Client: How does a binder satisfy an exposed strand edge, which needs backbone hydrogen bonds, while covering the greasy side chains and accommodating the lysines beside it? That is the problem on my target, cytoplasmic dynein light chain 1.

The target sequence is: MVDRKAVIKNADMSDDMQQDAIDCATQALEKYNIEKDIAAYIKKEFDKKYNPTWHCIVGRNFGSYVTHETKHFIYFYLGQVAILLFKSG

My starting minibinder, 74 residues long, is: NRLAARLLGIQLAELSVIVGDRVFELELPKEEYDRLMRAVRRAMRMRSDAAAERLLVETIREIQRRQEEEERAQ

A model of the two together, with the target as the first chain:
Amino acid sequence: MVDRKAVIKNADMSDDMQQDAIDCATQALEKYNIEKDIAAYIKKEFDKKYNPTWHCIVGRNFGSYVTHETKHFIYFYLGQVAILLFKSG
Amino acid sequence: NRLAARLLGIQLAELSVIVGDRVFELELPKEEYDRLMRAVRRAMRMRSDAAAERLLVETIREIQRRQEEEERAQ
């Protein structure tokens, strides 16, 4: 019934990392229904794969105009869930 | 879709935010969402992970204080 289509809205990271973010979010949505648990899962997985420190925002219908000249972020939709994942430092 | 292509989060602003190992659940009007996004952009450019995390946490706590003050005024 729900179609979880990934739509990347903006990103500044390698294609491999973008795919990892989508895969990780897909796994999180299969395991959790609560947005904070989804965000925590994604952040923890990226800390493990790509070193600390990542931060993650998950919500519905929020947007991000964090675009120009920033690095190591991705903003995407997976179904109706919006995800911003970004690295400090 | 009704992609909030416009400004997205303004009327929508229910966010779960993970900063480091802290969790914040927020409901933000446009002004506060814009403040959070500015802090996110700045954190991305900072060299110090600790300073970036502190900026994000302080920004969120200030947002929460303003929202609590507004709720009491109602």

Consultant: Every structure here is computed, and every gain, loss or tie is an estimate rather than a measurement. At the start, the binder's first strand pairs with the target, S16 with target V58 and I18 with target C56. Binder L15 and V17 cover target I57, while binder V40, M44 and L56, from the second and third helices, gather around target F86.

Client: Does the binder mutant with L7I and A43L improve binding?

Consultant: No, it is a predicted regression. L7, in the first helix, has no stable contact, and A43, in the second, only grazes target S88 and G89. The mutant cannot be placed reliably, so neither mutation can be singled out. The starting design remains the incumbent, the one to beat.

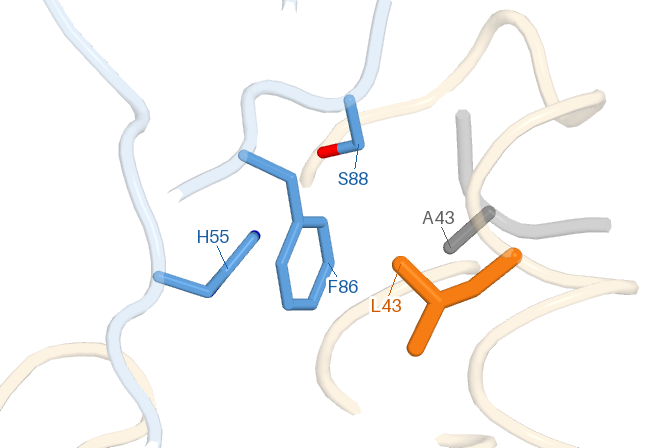
A43L is shown near target H55, F86 and S88, with the old side chain gray, the new one orange and target residues blue. In every panel, a dashed line is a polar contact in that particular model; the discussion ignores those that don't recur across predictions.

Client: Is binding stronger or weaker with V19H and R41L?

Consultant: Weaker, by prediction. V19 on the first strand brushes target H55, and R41 on the second helix brushes target V66. Such light contacts do not explain the loss, and the mutant's position is uncertain. Both mutations are dropped.

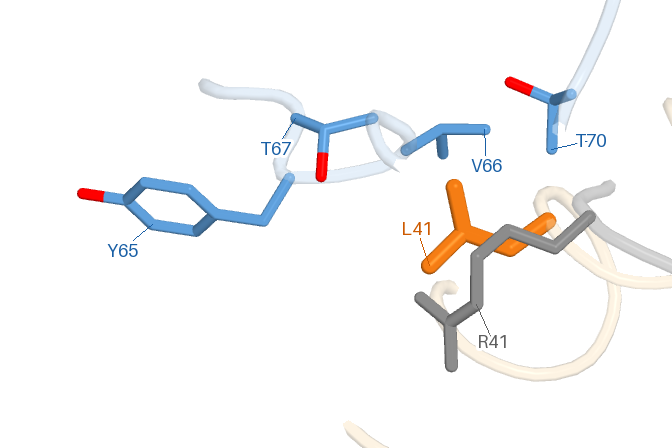
R41L is overlaid on the earlier design's pose, near target Y65, V66, T67 and T70.

Client: Up, down or flat after M37I and A43E?

Consultant: Predicted binding goes down, with no dependable bound arrangement. M37, in the second helix, lies against target V66 and L84. Branched isoleucine may fit there less easily than flexible methionine, but the new charge at binder position 43 could equally be responsible.

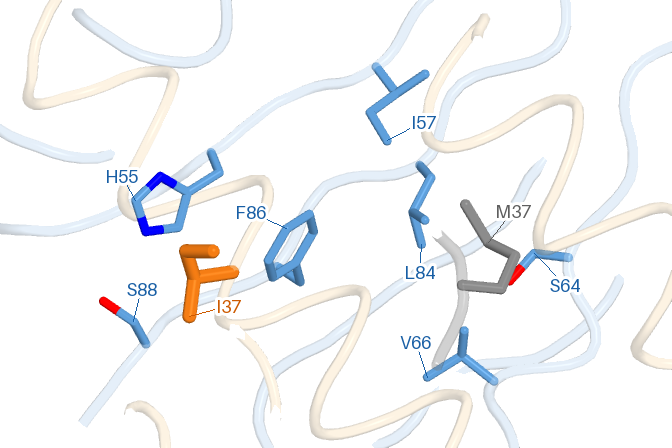
M37I is overlaid on the earlier pose, among target H55, I57, V66, L84 and F86.

Client: Is D49E an improvement?

Consultant: Yes, a predicted improvement, and it becomes the incumbent. In the third helix, D49 only skims target T53, S88 and G89. Glutamate, one methylene longer, forms a salt bridge with target K87. That reach apparently outweighs losing the packing of binder M37 on target L84 and the backbone hydrogen bond from binder M46 to target G89.

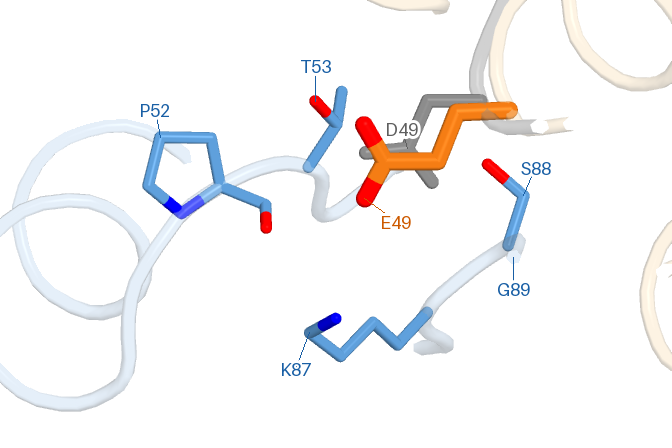
D49E is shown with target P52, T53, K87, S88 and G89.

Client: Which word fits E14K with S16Q, stronger or weaker?

Consultant: Weaker, as modelled. Both sit in the first strand, where E14 pairs with the backbone of target R60 and S16 nestles against target E35 and K36. Lysine might be repelled by that arginine, or glutamine might crowd the serine's site, but there is no trustworthy pose to decide it.

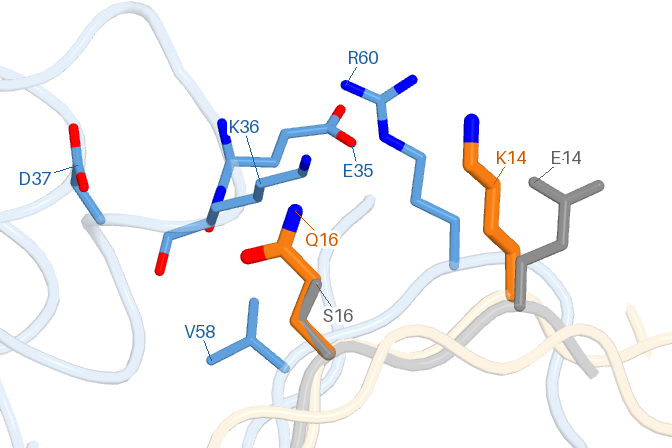
S16Q and E14K appear with target E35, K36, D37, V58 and R60.

Client: Which way does binding move with D34E and A43G?

Consultant: Down, in the prediction, and the placement is unreliable. D34 makes only glancing contact with target Y65, and A43 is similarly peripheral. Glycine may loosen the second helix, which carries both, although position 43 is never changed alone.

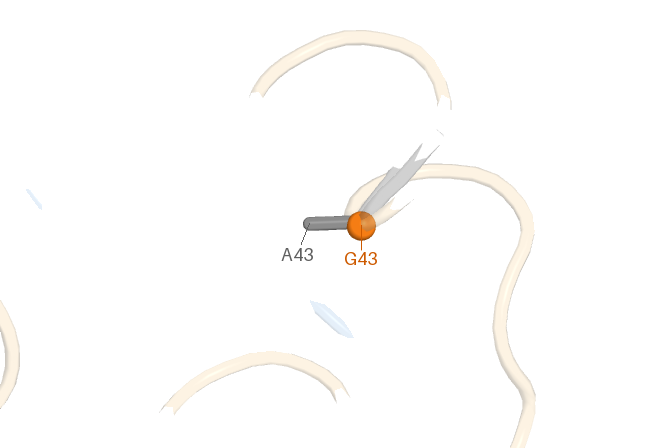
A43G is shown with no target residue close enough to draw.

Client: Does E49Q improve on the incumbent?

Consultant: No, predicted binding is about the same, so E49 stays. The salt bridge to target K87 gives way to hydrogen bonds with target T53 and the backbone of target P52. This suggests that neutral polar contacts can substitute for the charge pair.

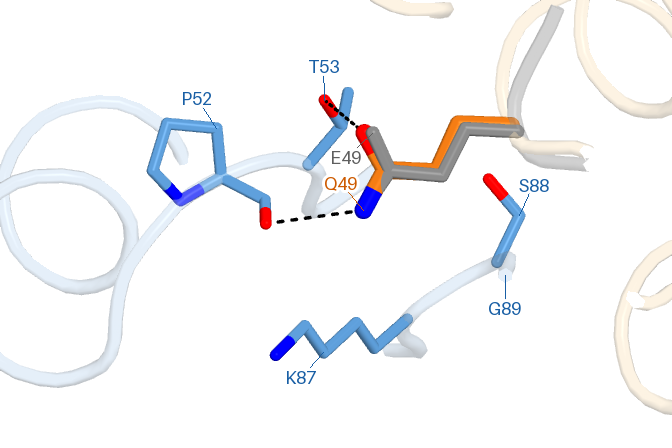
E49Q appears beside target P52, T53, K87, S88 and G89.

Client: Stronger or weaker with A13Y and K30P?

Consultant: Stronger, by prediction, and both are carried forward. On the first strand, tyrosine rests against target N61 and F62, which alanine scarcely reaches. In the second helix, proline gives up lysine's faint contact with target Y65. Binder Q11 also leaves target N61, and binder E14 loses its backbone bond to target R60. The aromatic packing looks helpful, but this pair cannot assign the credit.

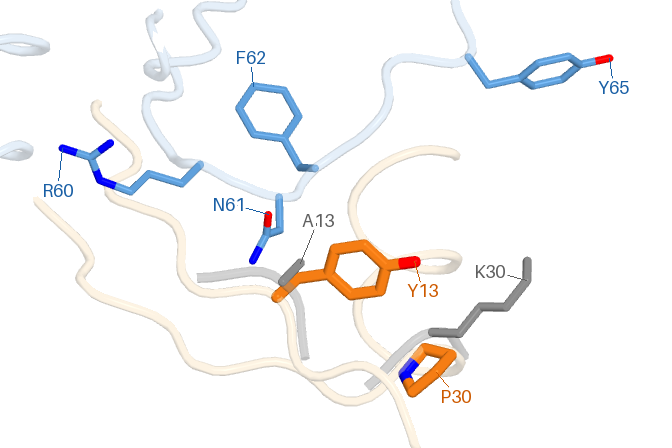
A13Y and K30P are shown with target R60, N61, F62 and Y65.

Client: Is binding up, down or flat after G20L?

Consultant: Far down, as computed. G20 sits in the loop after the first strand, its backbone hydrogen bonding to target K43 and H55. The mutant has no credible pose. Probably this turn needs glycine's unusual backbone angles, or lacks room for leucine.

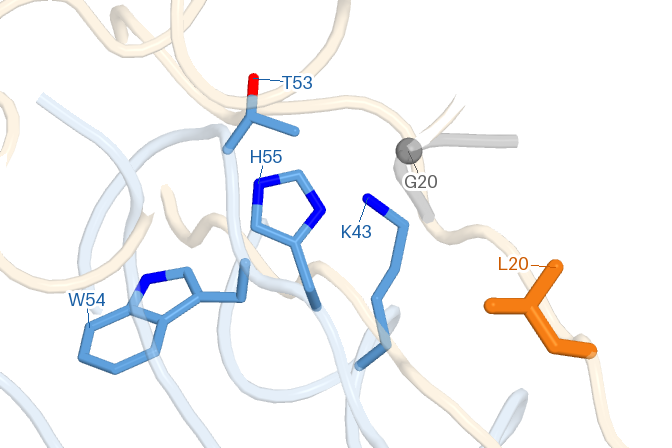
G20L is overlaid on the earlier pose, near target K43, T53, W54 and H55.

Client: Does V19Y represent an improvement?

Consultant: No, a large predicted regression. Valine hardly reaches target H55, whereas tyrosine presses against target H55 and F86, and binder R41 loses its packing on target Y65. The contacts alone do not explain so large a drop. Perhaps the ring disturbs how the neighboring helices sit.

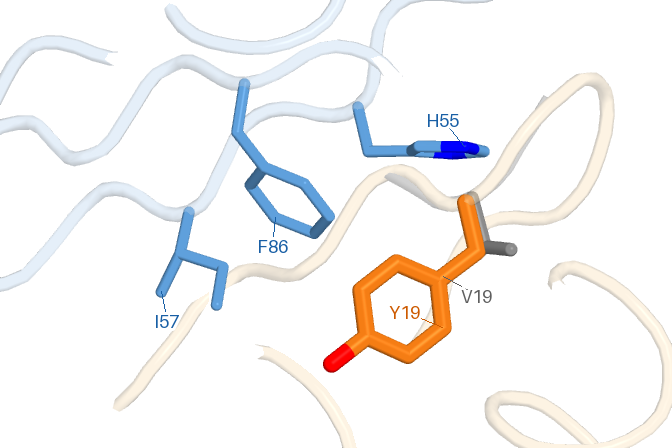
V19Y is shown with target H55, I57 and F86.

Client: Would you call E49S stronger or weaker?

Consultant: Stronger, in the model, making it the incumbent. Serine gives up the salt bridge with target K87 but tucks against target S88, hydrogen bonding to its side chain and backbone. Elsewhere, binder R45 gains a salt bridge with target E69, while binder L56 leaves target H55. A close polar fit seems to matter more at position 49 than charge or length.

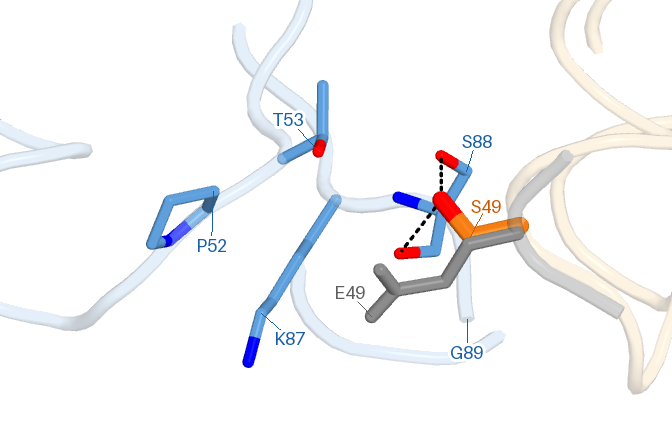
E49S appears with target P52, T53, K87, S88 and G89.

Client: Where does binding go with S16Y and Y33E?

Consultant: Down, by prediction. Y16 keeps the strand pairing and packing but lacks serine's hydrogen bond to the backbone of target K36. In the second helix, E33 still bonds to the backbone of target G63 but loses tyrosine's contact with target F62. Binder E25 also loses its salt bridge to target K36. Gains elsewhere, including binder M37 against target L84, evidently fail to compensate, and either mutation could be responsible.

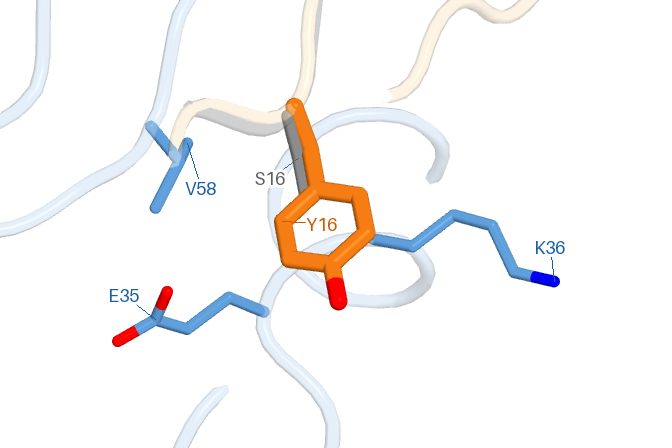
S16Y is shown with target E35, K36 and V58.

Client: Does E53N improve binding?

Consultant: No, the computed result is a regression. E53, in the third helix, lightly touches target T53 and H55, while asparagine makes no lasting contact. Binder L56 regains target H55, and binder S49 loses its bond to the backbone of target S88. These shifts explain little, though asparagine's poorer fit to helices may contribute.

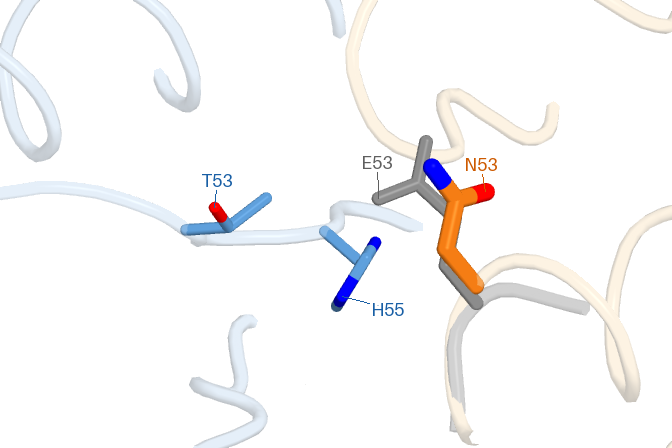
E53N appears beside target T53 and H55.

Client: Stronger or weaker for Y33V?

Consultant: Stronger, as predicted, and V33 joins the incumbent. Tyrosine's contacts with target F62 and G63 are exchanged for valine's packing against target Y65. Binder D34 and M37 now meet that ring too, and M37 gains target L84 as binder M44 loses it. The smaller hydrophobic side chain plausibly lets the second helix settle more snugly.

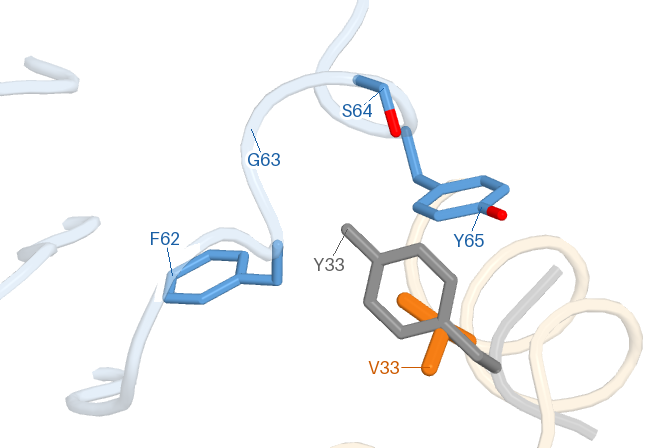
Y33V is shown with target F62, G63, S64 and Y65.

Client: Up, down or flat after Y13A?

Consultant: Essentially flat, in the prediction, so Y13 stays. Alanine retains target F62 but loses target N61 and Y65. Among other shifts, binder Q11 returns to target N61 and binder E14 pairs with target R60 again, perhaps compensating. Tyrosine looks dispensable here, which cautions against crediting it for the earlier gain alongside K30P.

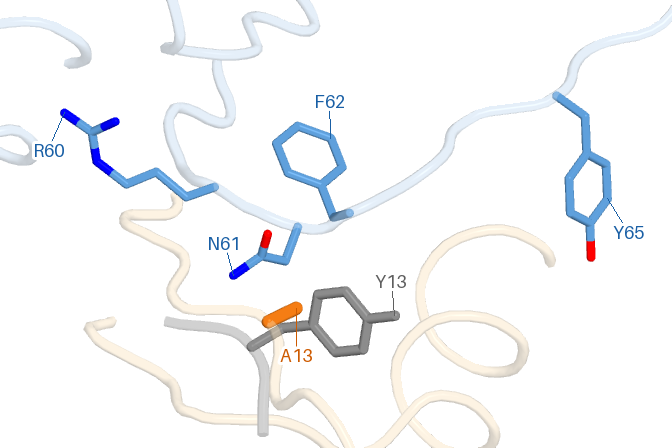
Y13A appears with target R60, N61, F62 and Y65.

Client: Is E25K an improvement?

Consultant: No, a large regression is predicted. E25, on the second strand, lies against target K36 and forms a salt bridge with it. Lysine holds no steady contact. Replacing an attractive pair with like charges is the likely cause.

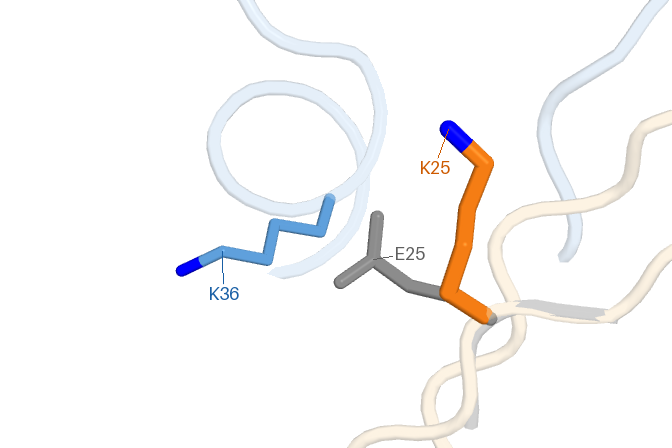
E25K is shown beside target K36.

Client: Is the M46L mutant stronger or weaker?

Consultant: Neither, as modelled binding is about equal, and M46 stays. Both side chains leave this loop position just grazing target G89. Binder S49 loses its bond to the backbone of target S88, suggesting that this particular bond is not essential.

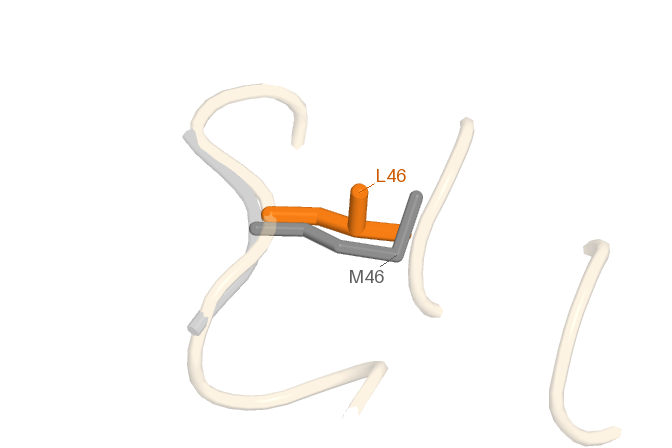
M46L is shown without target residues, none being near enough.

Client: Which way does V40D take binding?

Consultant: Sharply down, by prediction. V40, in the second helix, sits against target F86, and the aspartate mutant finds no convincing placement. Burying a carboxylate against that ring would probably cost its hydration without supplying a polar partner.

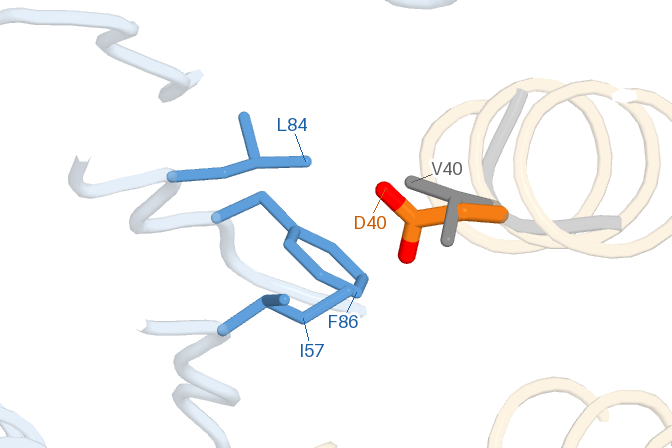
V40D is overlaid on the earlier pose, near target I57, L84 and F86.

Client: Do V17M and M44Y together improve binding?

Consultant: No, they give a large predicted regression. V17 covers target I57, and M44 fits against target F73 and F86. Larger replacements may overfill these hydrophobic sites, but with paired mutations and no reliable pose, the cause stays open.

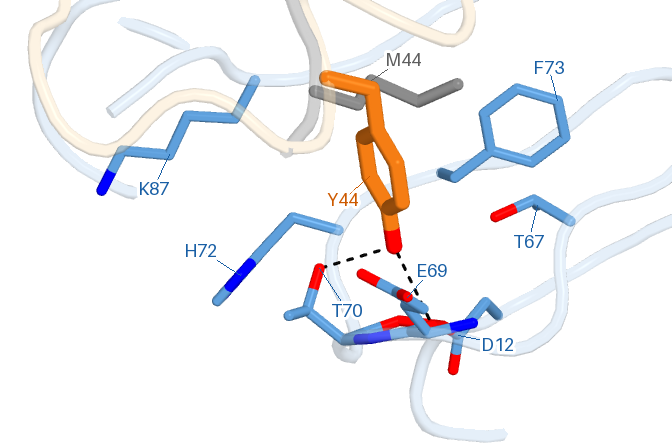
M44Y is shown with target residues including T70, H72, F73 and K87.

Client: Which design comes out best overall?

Consultant: The one carrying A13Y, K30P, Y33V and D49S relative to the start. It is predicted to bind far better, with a confidently modelled interface.

Its sequence is: NRLAARLLGIQLYELSVIVGDRVFELELPPEEVDRLMRAVRRAMRMRSSAAAERLLVETIREIQRRQEEEERAQ

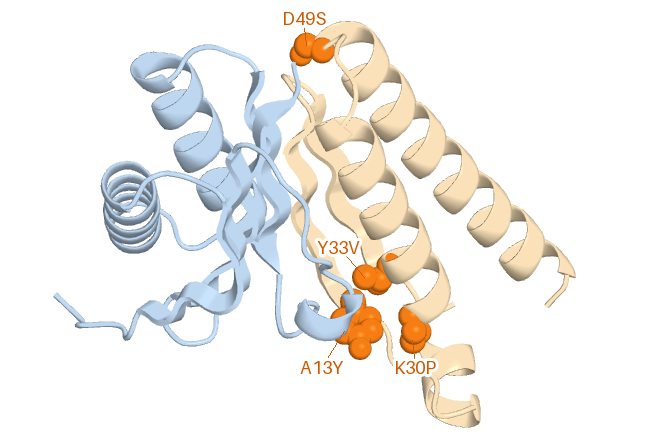
The final complex shows the target in pale blue and the binder in pale orange, with side chains that differ from the start as orange spheres.

Client: What does this target want from a binder?

Consultant: The predictions favor a paired strand supported by hydrophobic packing. Binder S16 and I18 bond to the backbones of target V58 and C56, binder L15 and V17 cover target I57, and glycine at binder position 20 makes the turn. From the helices, binder V40, M44 and L56 supply nonpolar side chains around target F86, while a compact valine at binder position 33 joins M37 against target Y65.

Around that core, they favor an acid at binder position 25 facing target K36, a small hydroxyl side chain at binder position 49 beside target S88, and glutamate over asparagine at binder position 53. Binder positions 13 and 46 tolerate the alternatives tried.

They argue most strongly against reversing the charge at binder position 25, placing an acid at 40, or adding bulk at 19, at 20, or at 17 and 44 together.